Interviewer: What is the target?

Designer: A nuclear transport factor 2 family protein from Rheinheimera, possibly just one domain of it.

Interviewer: And the site?

Designer: An acidic loop, together with neighbouring strands and helices that offer hydrophobic side chains and some positive charges. The binder is an antibody Fv.

Interviewer: The target sequence is: MISLNPTIASYWHAFNRHDTEALLSCFDPEAVLLYQNQIWVGCADIQRWQHQHQQQLQLVGAAEQAGQTLVQAKAGQQVWCYMFALQDGKISRLIVEPGVAA

The starting design is: VH: EVQLQQSGAELVRAGSSVKMSCKASGYTFDDEAMNWVKQRPGQGLEWIGYISPSEDGTKYNEKFKGKTTLTVDKSSSTAYMQLRSLTSEDSAVYFCARRLYPDDKNLPTYWGQGTTLTVSS VL: DIQMTQTTSSLSASLGDRVTISCRASQDIYLIVNWYQQKPDGTVKLLIYYANNLASGVPSRFSGSGSGTDYSLTISNLEQEDIATYFCQQWFQPLRTFGGGTKLEIK

Folding the sequences together gives this model.
């Protein structure tokens, strides 16, 4: 059982459904998305990012660390680490990096 | 060509309110945020907050929540900042600034020319 | 809150010099830092975004570098028009904060 903040839960639901409007509503207008070495800032950028990254991810686990919510998700054998920072019920920053092989 | 044009200098008395504007031109106004920054003489830059047209698109630096109100008019592509209960500490130059992404490009932040506010007793 | 520190408040250099202005964040900001130039007339423009990307129209003698908490702006071959105050600014958090500024004078 993975207990997630409602905004983060909505993010995953929207992401896996490729629901752009719902996905963007999870982000602050000035939100920063770091996808590996690429930076995406604000609604227009994140929309472009989402259109380029349409895959299905299965949640593996979540933990709170240093004021962030860390979520592990996988697509096949690849594990991804998502680090969510929230402010006022919106994602203010999201960092996405590939996980270390187990 | 993108420009942020701010309203002219203001001289106002303490205790009153003032509303200044920042008009964007050279692109279609969108949901991107307009930032506001304060600079007092001899001091650095201080971020006030930002506003976008989205329902949850306003955020303030806590220092300014009781002092400022940010609004936007999409039809005129104009953002506004109102300062209330003015004191000498509010005398400063105020800048607007924003990112622009009109053509799927990651464009850099643009700054308005600044509005000088002088508060007199 | 993330504090941005520019320990050098003013710097004097000669034309043609190479100068480096430093900025330190109170925590890791993942390259999410900009550099701004404010001319003596008060006008502000972006020089460097995302730590090391040169903004449009900015001369190539300006460059940015750094990682983690430590960031730098470098001006090579200093010119008269570079008389200005230089600010770093983090945008890693919604609460944007600026360094205190480094005033560059040419002598």
């Amino acid at each position: 059982m993975i207990s997630l903040n409602p905004t983060i839960a909505s993010y995953w639901h929207a992401f896996n459904r490729h629901d752009t409007e719902a996905l963007l509503s999870c982000f602050d207008p000035e939100a920063v998305l770091l996808y590996q070495n690429q930076i995406w800032v604000g609604c227009a950028d994140i929309q472009r990012w989402q259109h380029q990254h349409q895959q299905q991810l299965q949640l593996v686990g979540a933990a709170e660390q240093a004021g962030q919510t860390l979520v592990q998700a996988k697509a096949g054998q690849q594990v991804w680490c998502y680090m969510f920072a929230l402010q006022d019920g919106k994602i203010s920053r999201l960092i996405v990096e590939p996980g270390v092989a187990a | 060509e993108v420009q942020l044009q701010q309203s002219g200098a203001e001289l106002v008395r303490a205790g009153s309110s003032v509303k200044m504007s920042c008009k964007a031109s050279g692109y279609t106004f969108d949901d991107e945020a307009m930032n506001w920054v304060k600079q007092r003489p001899g001091q650095g830059l201080e971020w006030i907050g930002y506003i976008s047209p989205s329902e949850d698109g306003t955020k303030y630096n806590e220092k300014f929540k009781g002092k400022t109100t940010l609004t936007v008019d999409k039809s005129s592509s104009t953002a506004y900042m109102q300062l209330r209960s003015l004191t000498s500490e509010d005398s400063a130059v105020y800048f607007c600034a924003r990112r622009l992404y009109p053509d799927d490009k990651n464009l850099p932040t643009y700054w308005g020319q600044g509005t000088t506010l002088t508060v007199s007793s | 809150d993330i504090q941005m520190t520019q320990t050098t408040s003013s710097l004097s250099a000669s034309l043609g010099d190479r100068v480096t202005i430093s900025c330190r964040a109170s925590q890791d900001i993942y390259l999410i830092v900009n550099w701004y130039q404010q001319k003596p007339d008060g006008t502000v423009k972006l020089l460097i975004y995302y730590a090391n990307n040169l903004a449009s129209g900015v001369p190539s003698r300006f460059s940015g570098s750094g990682s983690g908490t430590d960031y730098s702006l470098t001006i090579s071959n200093l010119e008269q028009e570079d008389i200005a105050t230089y600010f770093c600014q983090q945008w890693f958090q919604p609460l944007r904060t600026f360094g205190g500024g480094t005033k560059l004078e040419i002598k």

How should I read your answers?

Designer: All structures and binding effects here are computed, not measured in a laboratory. Numbering runs sequentially along each chain. Binder residues are marked VH or VL, and unmarked residues belong to the target.

Interviewer: Would you expect VH Y50F to help this binder engage the target?

Designer: No, it should hinder engagement. VH Tyr50, in CDR-H2, hydrogen-bonds to Asp28 and rests against Glu30. Phenylalanine keeps the ring but lacks the hydroxyl, and the mutant has no reliable modelled pose. That hydrogen bond probably helps position the acidic loop.

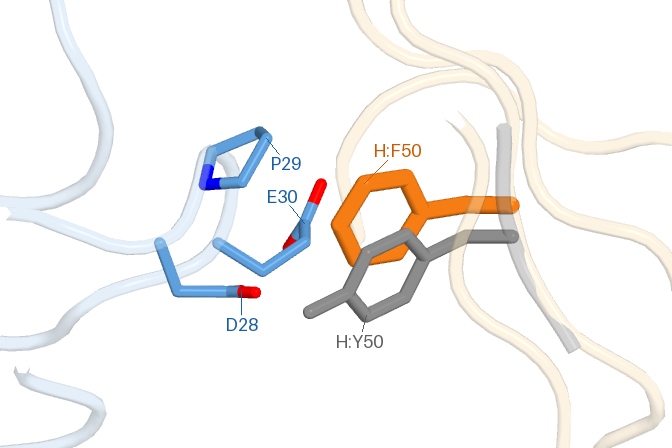
VH Y50F overlaid on the earlier pose near target Asp28, Pro29 and Glu30, with the old side chain gray, the new one orange and target residues blue. The close-ups each come from a single predicted structure, whose polar contacts are dashed; only those that persist from model to model count as bonds in the text.

Interviewer: Judge the VL Q93D mutant: does binding drop?

Designer: No, predicted binding climbs. VL Gln93, in CDR-L3, has no lasting contact, whereas aspartate hydrogen-bonds to Gln87 and forms a salt bridge with Arg93. A short acidic side chain seems to suit these partners. VH Lys59 also gains a hydrogen bond to Gln87, although some VL packing on Val32 and Leu34 goes. This becomes the running best.

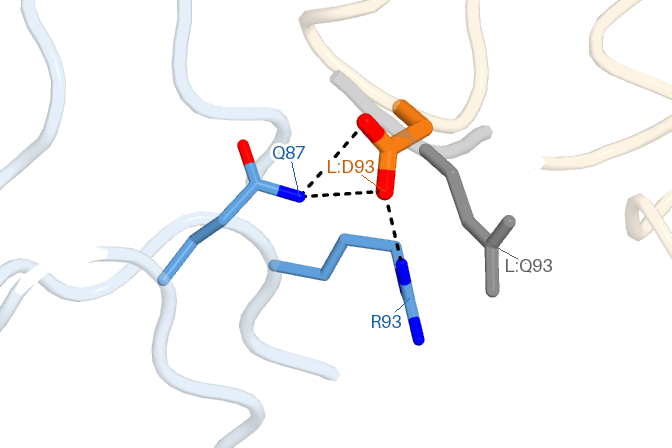
VL Q93D with target Gln87 and Arg93.

Interviewer: What is the expected effect of VH Y101F?

Designer: It is expected to diminish binding sharply. In the running best, VH Tyr101 of CDR-H3 hydrogen-bonds to Glu30 and lies against Glu30 and Val41. With phenylalanine, no dependable pose emerges. The hydroxyl appears to matter, perhaps partly through that bond.

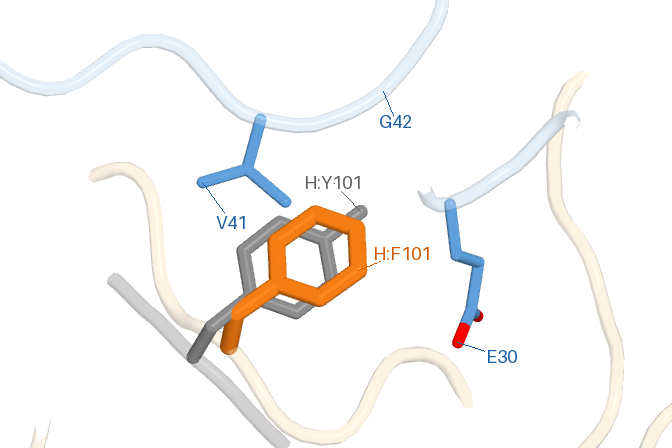
VH Y101F with target Glu30, Val41 and Gly42.

Interviewer: Does VH D103Y gain or lose affinity?

Designer: It loses a great deal of predicted affinity. VH Asp103, also in CDR-H3, makes no consistent target contact, yet the tyrosine mutant cannot be placed with confidence. The contacts don't explain this. Exchanging a small acid for a bulky ring might disturb the loop's shape.

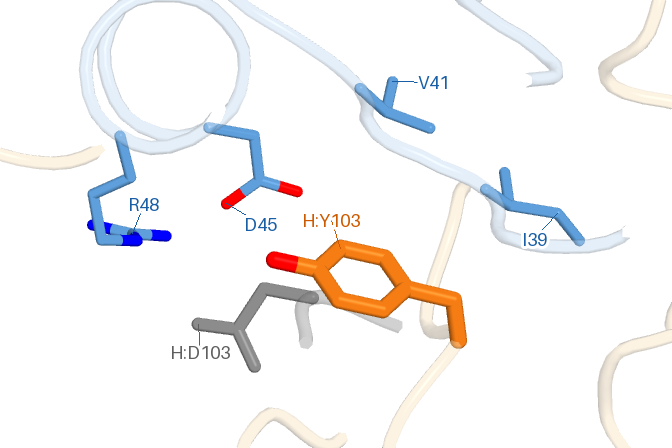
VH D103Y overlaid on the earlier pose near target Ile39, Val41, Asp45 and Arg48.

Interviewer: Would VL F92W outcompete the running best?

Designer: No, it is predicted to lose by a wide margin. VL Phe92, in CDR-L3, sits against Arg93 and Ile95 on a target strand. Tryptophan leaves the binding pose uncertain, so its larger double ring may not fit there.

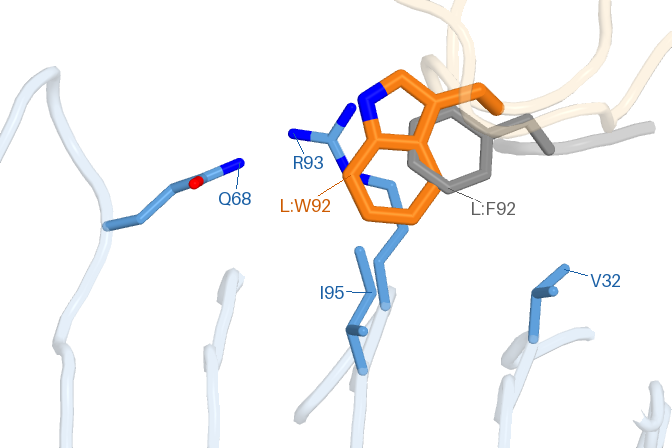
VL F92W with target Val32, Gln68, Arg93 and Ile95.

Interviewer: Would you expect VH Y50L to help engagement?

Designer: No, it should hinder it badly. VH Tyr50 now lies along Pro29 and Glu30 while bonding to Asp28. Leucine offers neither a hydroxyl nor a flat ring, and gives no trustworthy pose. Taken with the phenylalanine result, this suggests that hydrophobic bulk alone is not enough here.

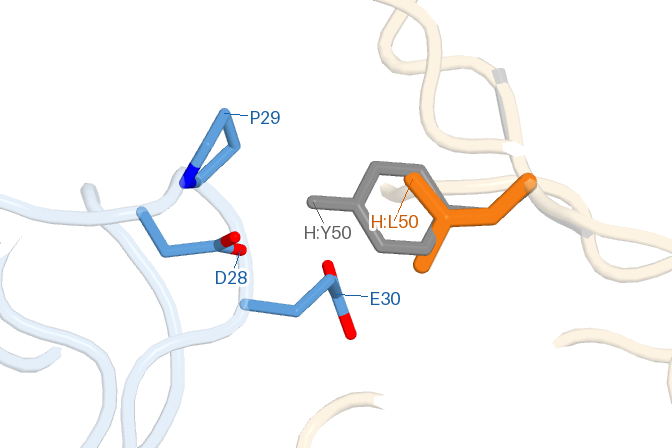
VH Y50L overlaid on the earlier pose near target Asp28, Pro29 and Glu30.

Interviewer: Does binding drop with VL R96K?

Designer: No, it climbs strongly in the prediction. VL Arg96, in CDR-L3, forms a salt bridge with Glu30. Lysine keeps that bridge and also packs against the glutamate, so its slimmer tip may allow a closer fit with the same charge.

Other contacts shift too. VH Glu32 hydrogen-bonds to the Ala44 backbone, VL Ile32 meets Val32, and VL Tyr50 meets Val41. VH Tyr101 eases off Val41, and VL Trp91 leaves Ile39. The new running best carries VL Q93D/R96K.

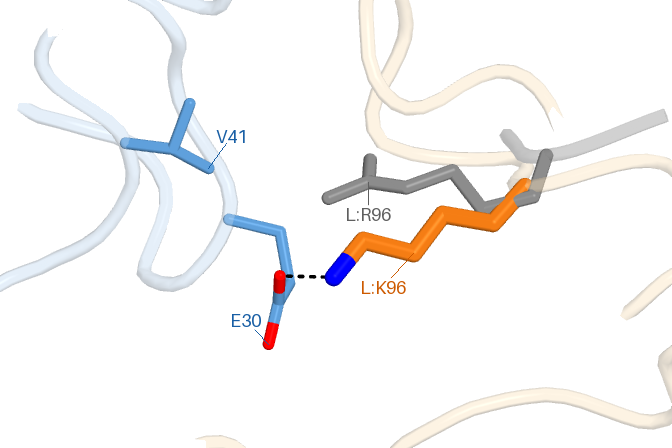
VL R96K with target Glu30 and Val41.

Interviewer: On that background, what effect do you expect from VH Y101F?

Designer: Binding is again expected to diminish greatly. Here VH Tyr101 only grazes Val41, Asp45 and Arg48, and phenylalanine only brushes Arg48. Such faint contacts don't account for the loss. The Glu30 hydrogen bond is already absent, so it cannot be the whole reason tyrosine is preferred.

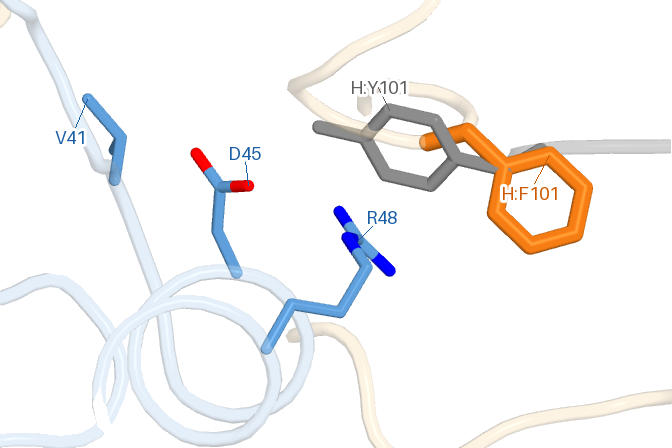
VH Y101F with target Val41, Asp45 and Arg48.

Interviewer: Does VL D93T gain or lose affinity?

Designer: It loses heavily, by prediction. VL Asp93 engages both Gln87 and Arg93, while the threonine mutant has no well-defined pose. Threonine is neutral and branched, and cannot form a salt bridge. Since glutamine also fares worse than aspartate, the short carboxylate seems to be what counts.

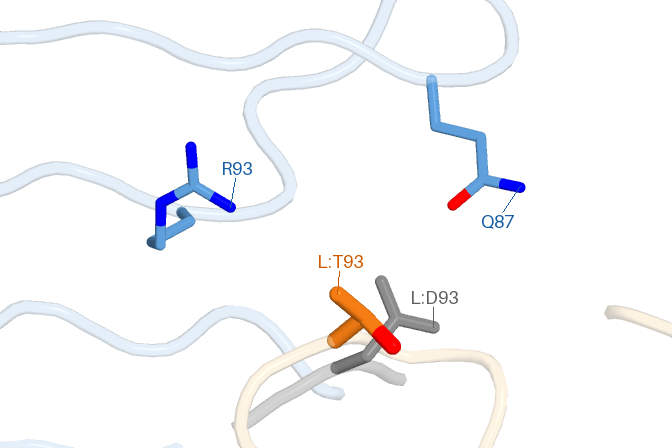
VL D93T with target Gln87 and Arg93.

Interviewer: Would VH A33S outcompete the running best?

Designer: No, the prediction has it losing. VH Ala33, in CDR-H1, nestles against Glu30. Serine keeps that contact and adds a hydrogen bond to it. However, VH Glu32 loses its bond to the Ala44 backbone, and VL Phe92 comes away from Val32. The new bond apparently doesn't repay those losses.

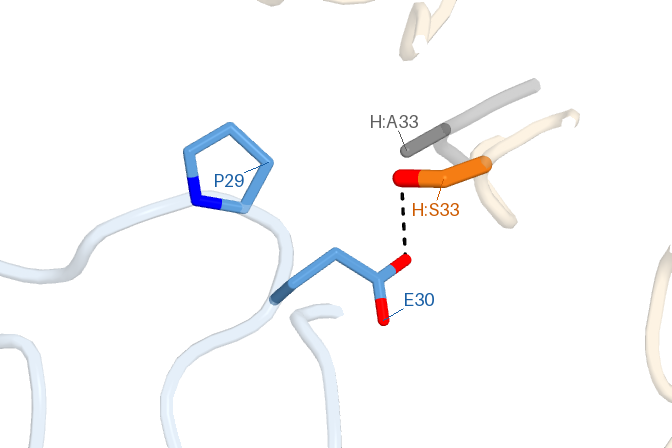
VH A33S with target Pro29 and Glu30.

Interviewer: Would you expect VH S52Y to help?

Designer: No, it should weaken engagement. VH Ser52, in CDR-H2, touches Pro29, and the much larger tyrosine finds no additional partner. The bond from VH Glu32 to the Ala44 backbone again disappears, which suggests the ring nudges the neighbouring loop out of place.

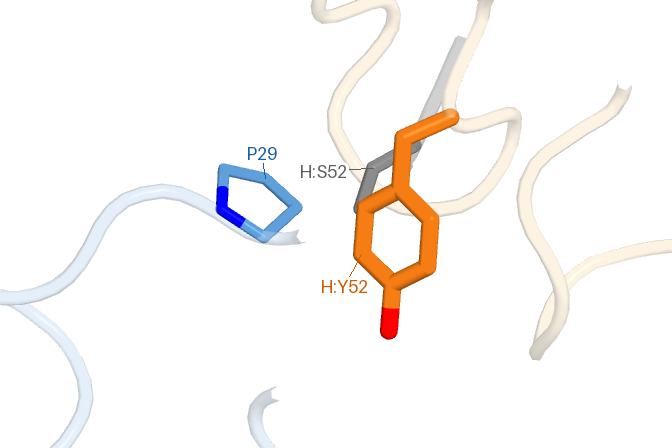
VH S52Y with target Pro29.

Interviewer: Judge VH D31I: does binding drop?

Designer: No, computed binding rises. VH Asp31, in CDR-H1, hardly reaches Cys43, whereas isoleucine packs against both Cys43 and Ala44 at the start of a helix. Those nonpolar residues probably suit a hydrocarbon better than a charge. VH Glu32 also settles against Ala44, and VH Arg99 gains a hydrogen bond to the Val41 backbone, though VL Asp93 loses its bridge to Arg93. This replacement joins the running best.

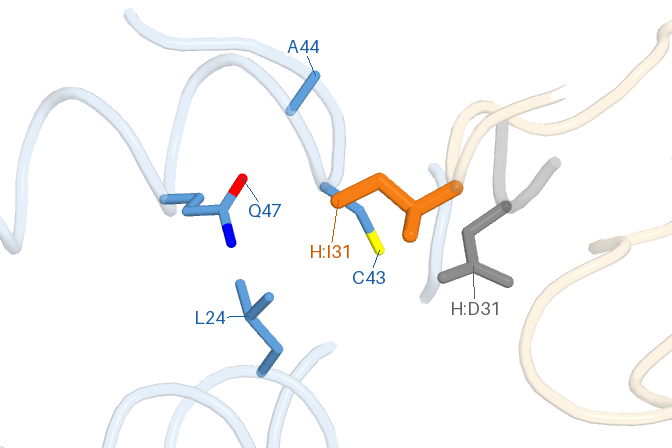
VH D31I with target Leu24, Cys43, Ala44 and Gln47.

Interviewer: What is the expected effect of VL I32P?

Designer: A steep fall in binding is expected. VL Ile32, in CDR-L1, covers Val32, Leu34 and Ile39, a hydrophobic patch on the target's strands. With proline, the complex has no convincing arrangement. Proline has less reach and constrains the backbone, and either could spoil that packing.

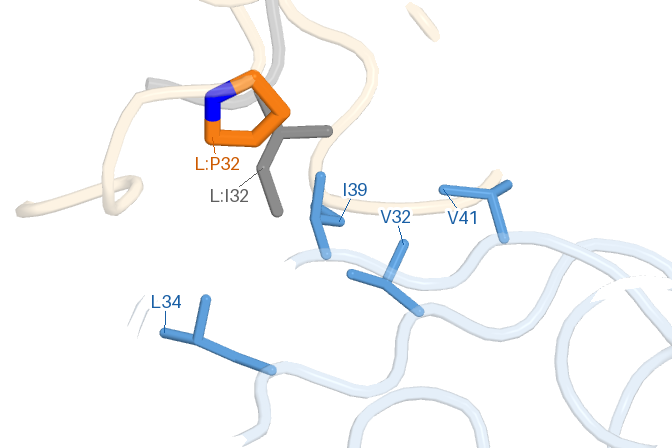
VL I32P with target Val32, Leu34, Ile39 and Val41.

Interviewer: Does VL Y50D gain or lose affinity?

Designer: Its predicted affinity falls a long way. VL Tyr50, in CDR-L2, spans Ile39 and Val41, but aspartate reaches only Ile39. The hydrogen bond from VH Asn35 to Glu30 also goes, as does VL Phe92's contact with Val32. A small charged group is probably poor cover for this greasy surface.

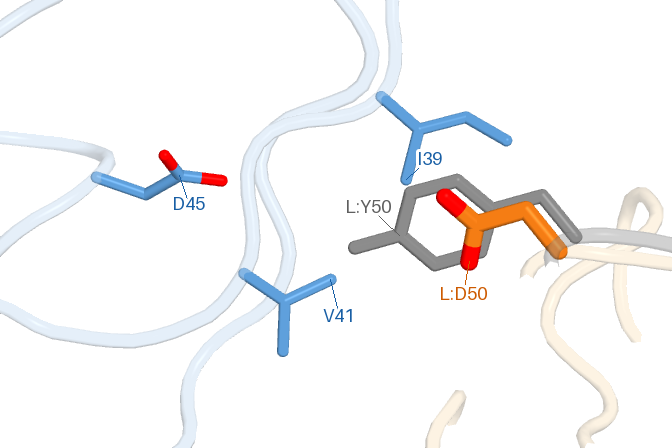
VL Y50D with target Ile39, Val41 and Asp45.

Interviewer: Would VH N35P outcompete the running best?

Designer: No, it is expected to lose. VH Asn35, at the end of CDR-H1, hydrogen-bonds to Glu30. Proline cannot donate that bond and only skims the glutamate. VL Lys96 picks up a hydrogen bond to the Glu30 backbone, but that seems not to compensate.

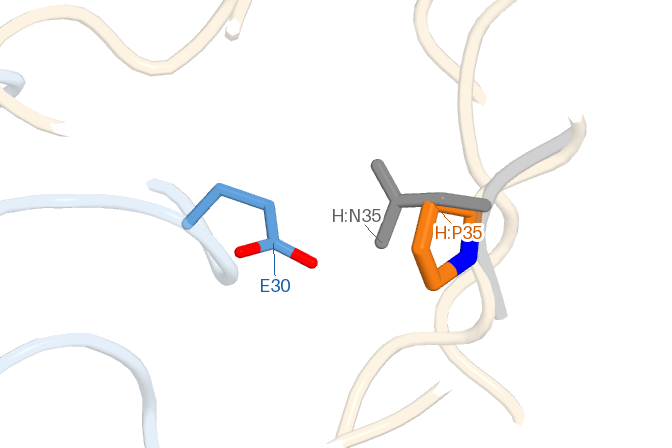
VH N35P with target Glu30.

Interviewer: Which design comes out best overall?

Designer: The one combining VH D31I with VL Q93D/R96K. It is predicted to bind far better than the start, with a confidently modelled interface.

Its sequence is: VH: EVQLQQSGAELVRAGSSVKMSCKASGYTFDIEAMNWVKQRPGQGLEWIGYISPSEDGTKYNEKFKGKTTLTVDKSSSTAYMQLRSLTSEDSAVYFCARRLYPDDKNLPTYWGQGTTLTVSS VL: DIQMTQTTSSLSASLGDRVTISCRASQDIYLIVNWYQQKPDGTVKLLIYYANNLASGVPSRFSGSGSGTDYSLTISNLEQEDIATYFCQQWFDPLKTFGGGTKLEIK

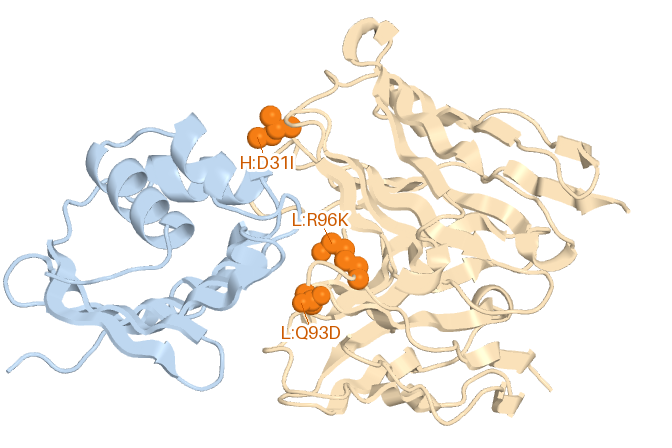
The whole final complex, with the target pale blue, the binder pale orange and the side chains that differ from the start as orange spheres.

Interviewer: So what does this target want from a binder?

Designer: The predictions favor surrounding the acidic loop with positive charges and hydrogen-bond donors. Glu30 is central, forming salt bridges with VH Arg99 and VL Lys96, where lysine beats arginine, and a hydrogen bond with VH Asn35. Asp28 takes the hydroxyl of VH Tyr50, and VH Lys59 bridges both Asp28 and Asp88. Beside Gln87, aspartate is preferred at VL position 93.

They also favor well-fitted nonpolar cover around that loop: VL Ile32 and VL Tyr50 over the hydrophobic strands, VL Phe92 against Val32 and Arg93, and VH Ile31 on Cys43 and Ala44. VH positions 33 and 52 do better with their small alanine and serine. VH Tyr101 and VH Asp103 are worth keeping, even though their contacts don't show why.

What they disfavor is removing the hydroxyl from VH Tyr50 or VH Tyr101, putting a charge against Ile39 and Val41, adding bulk at VL 92, VH 52 or VH 103, and placing proline at VL 32 or VH 35.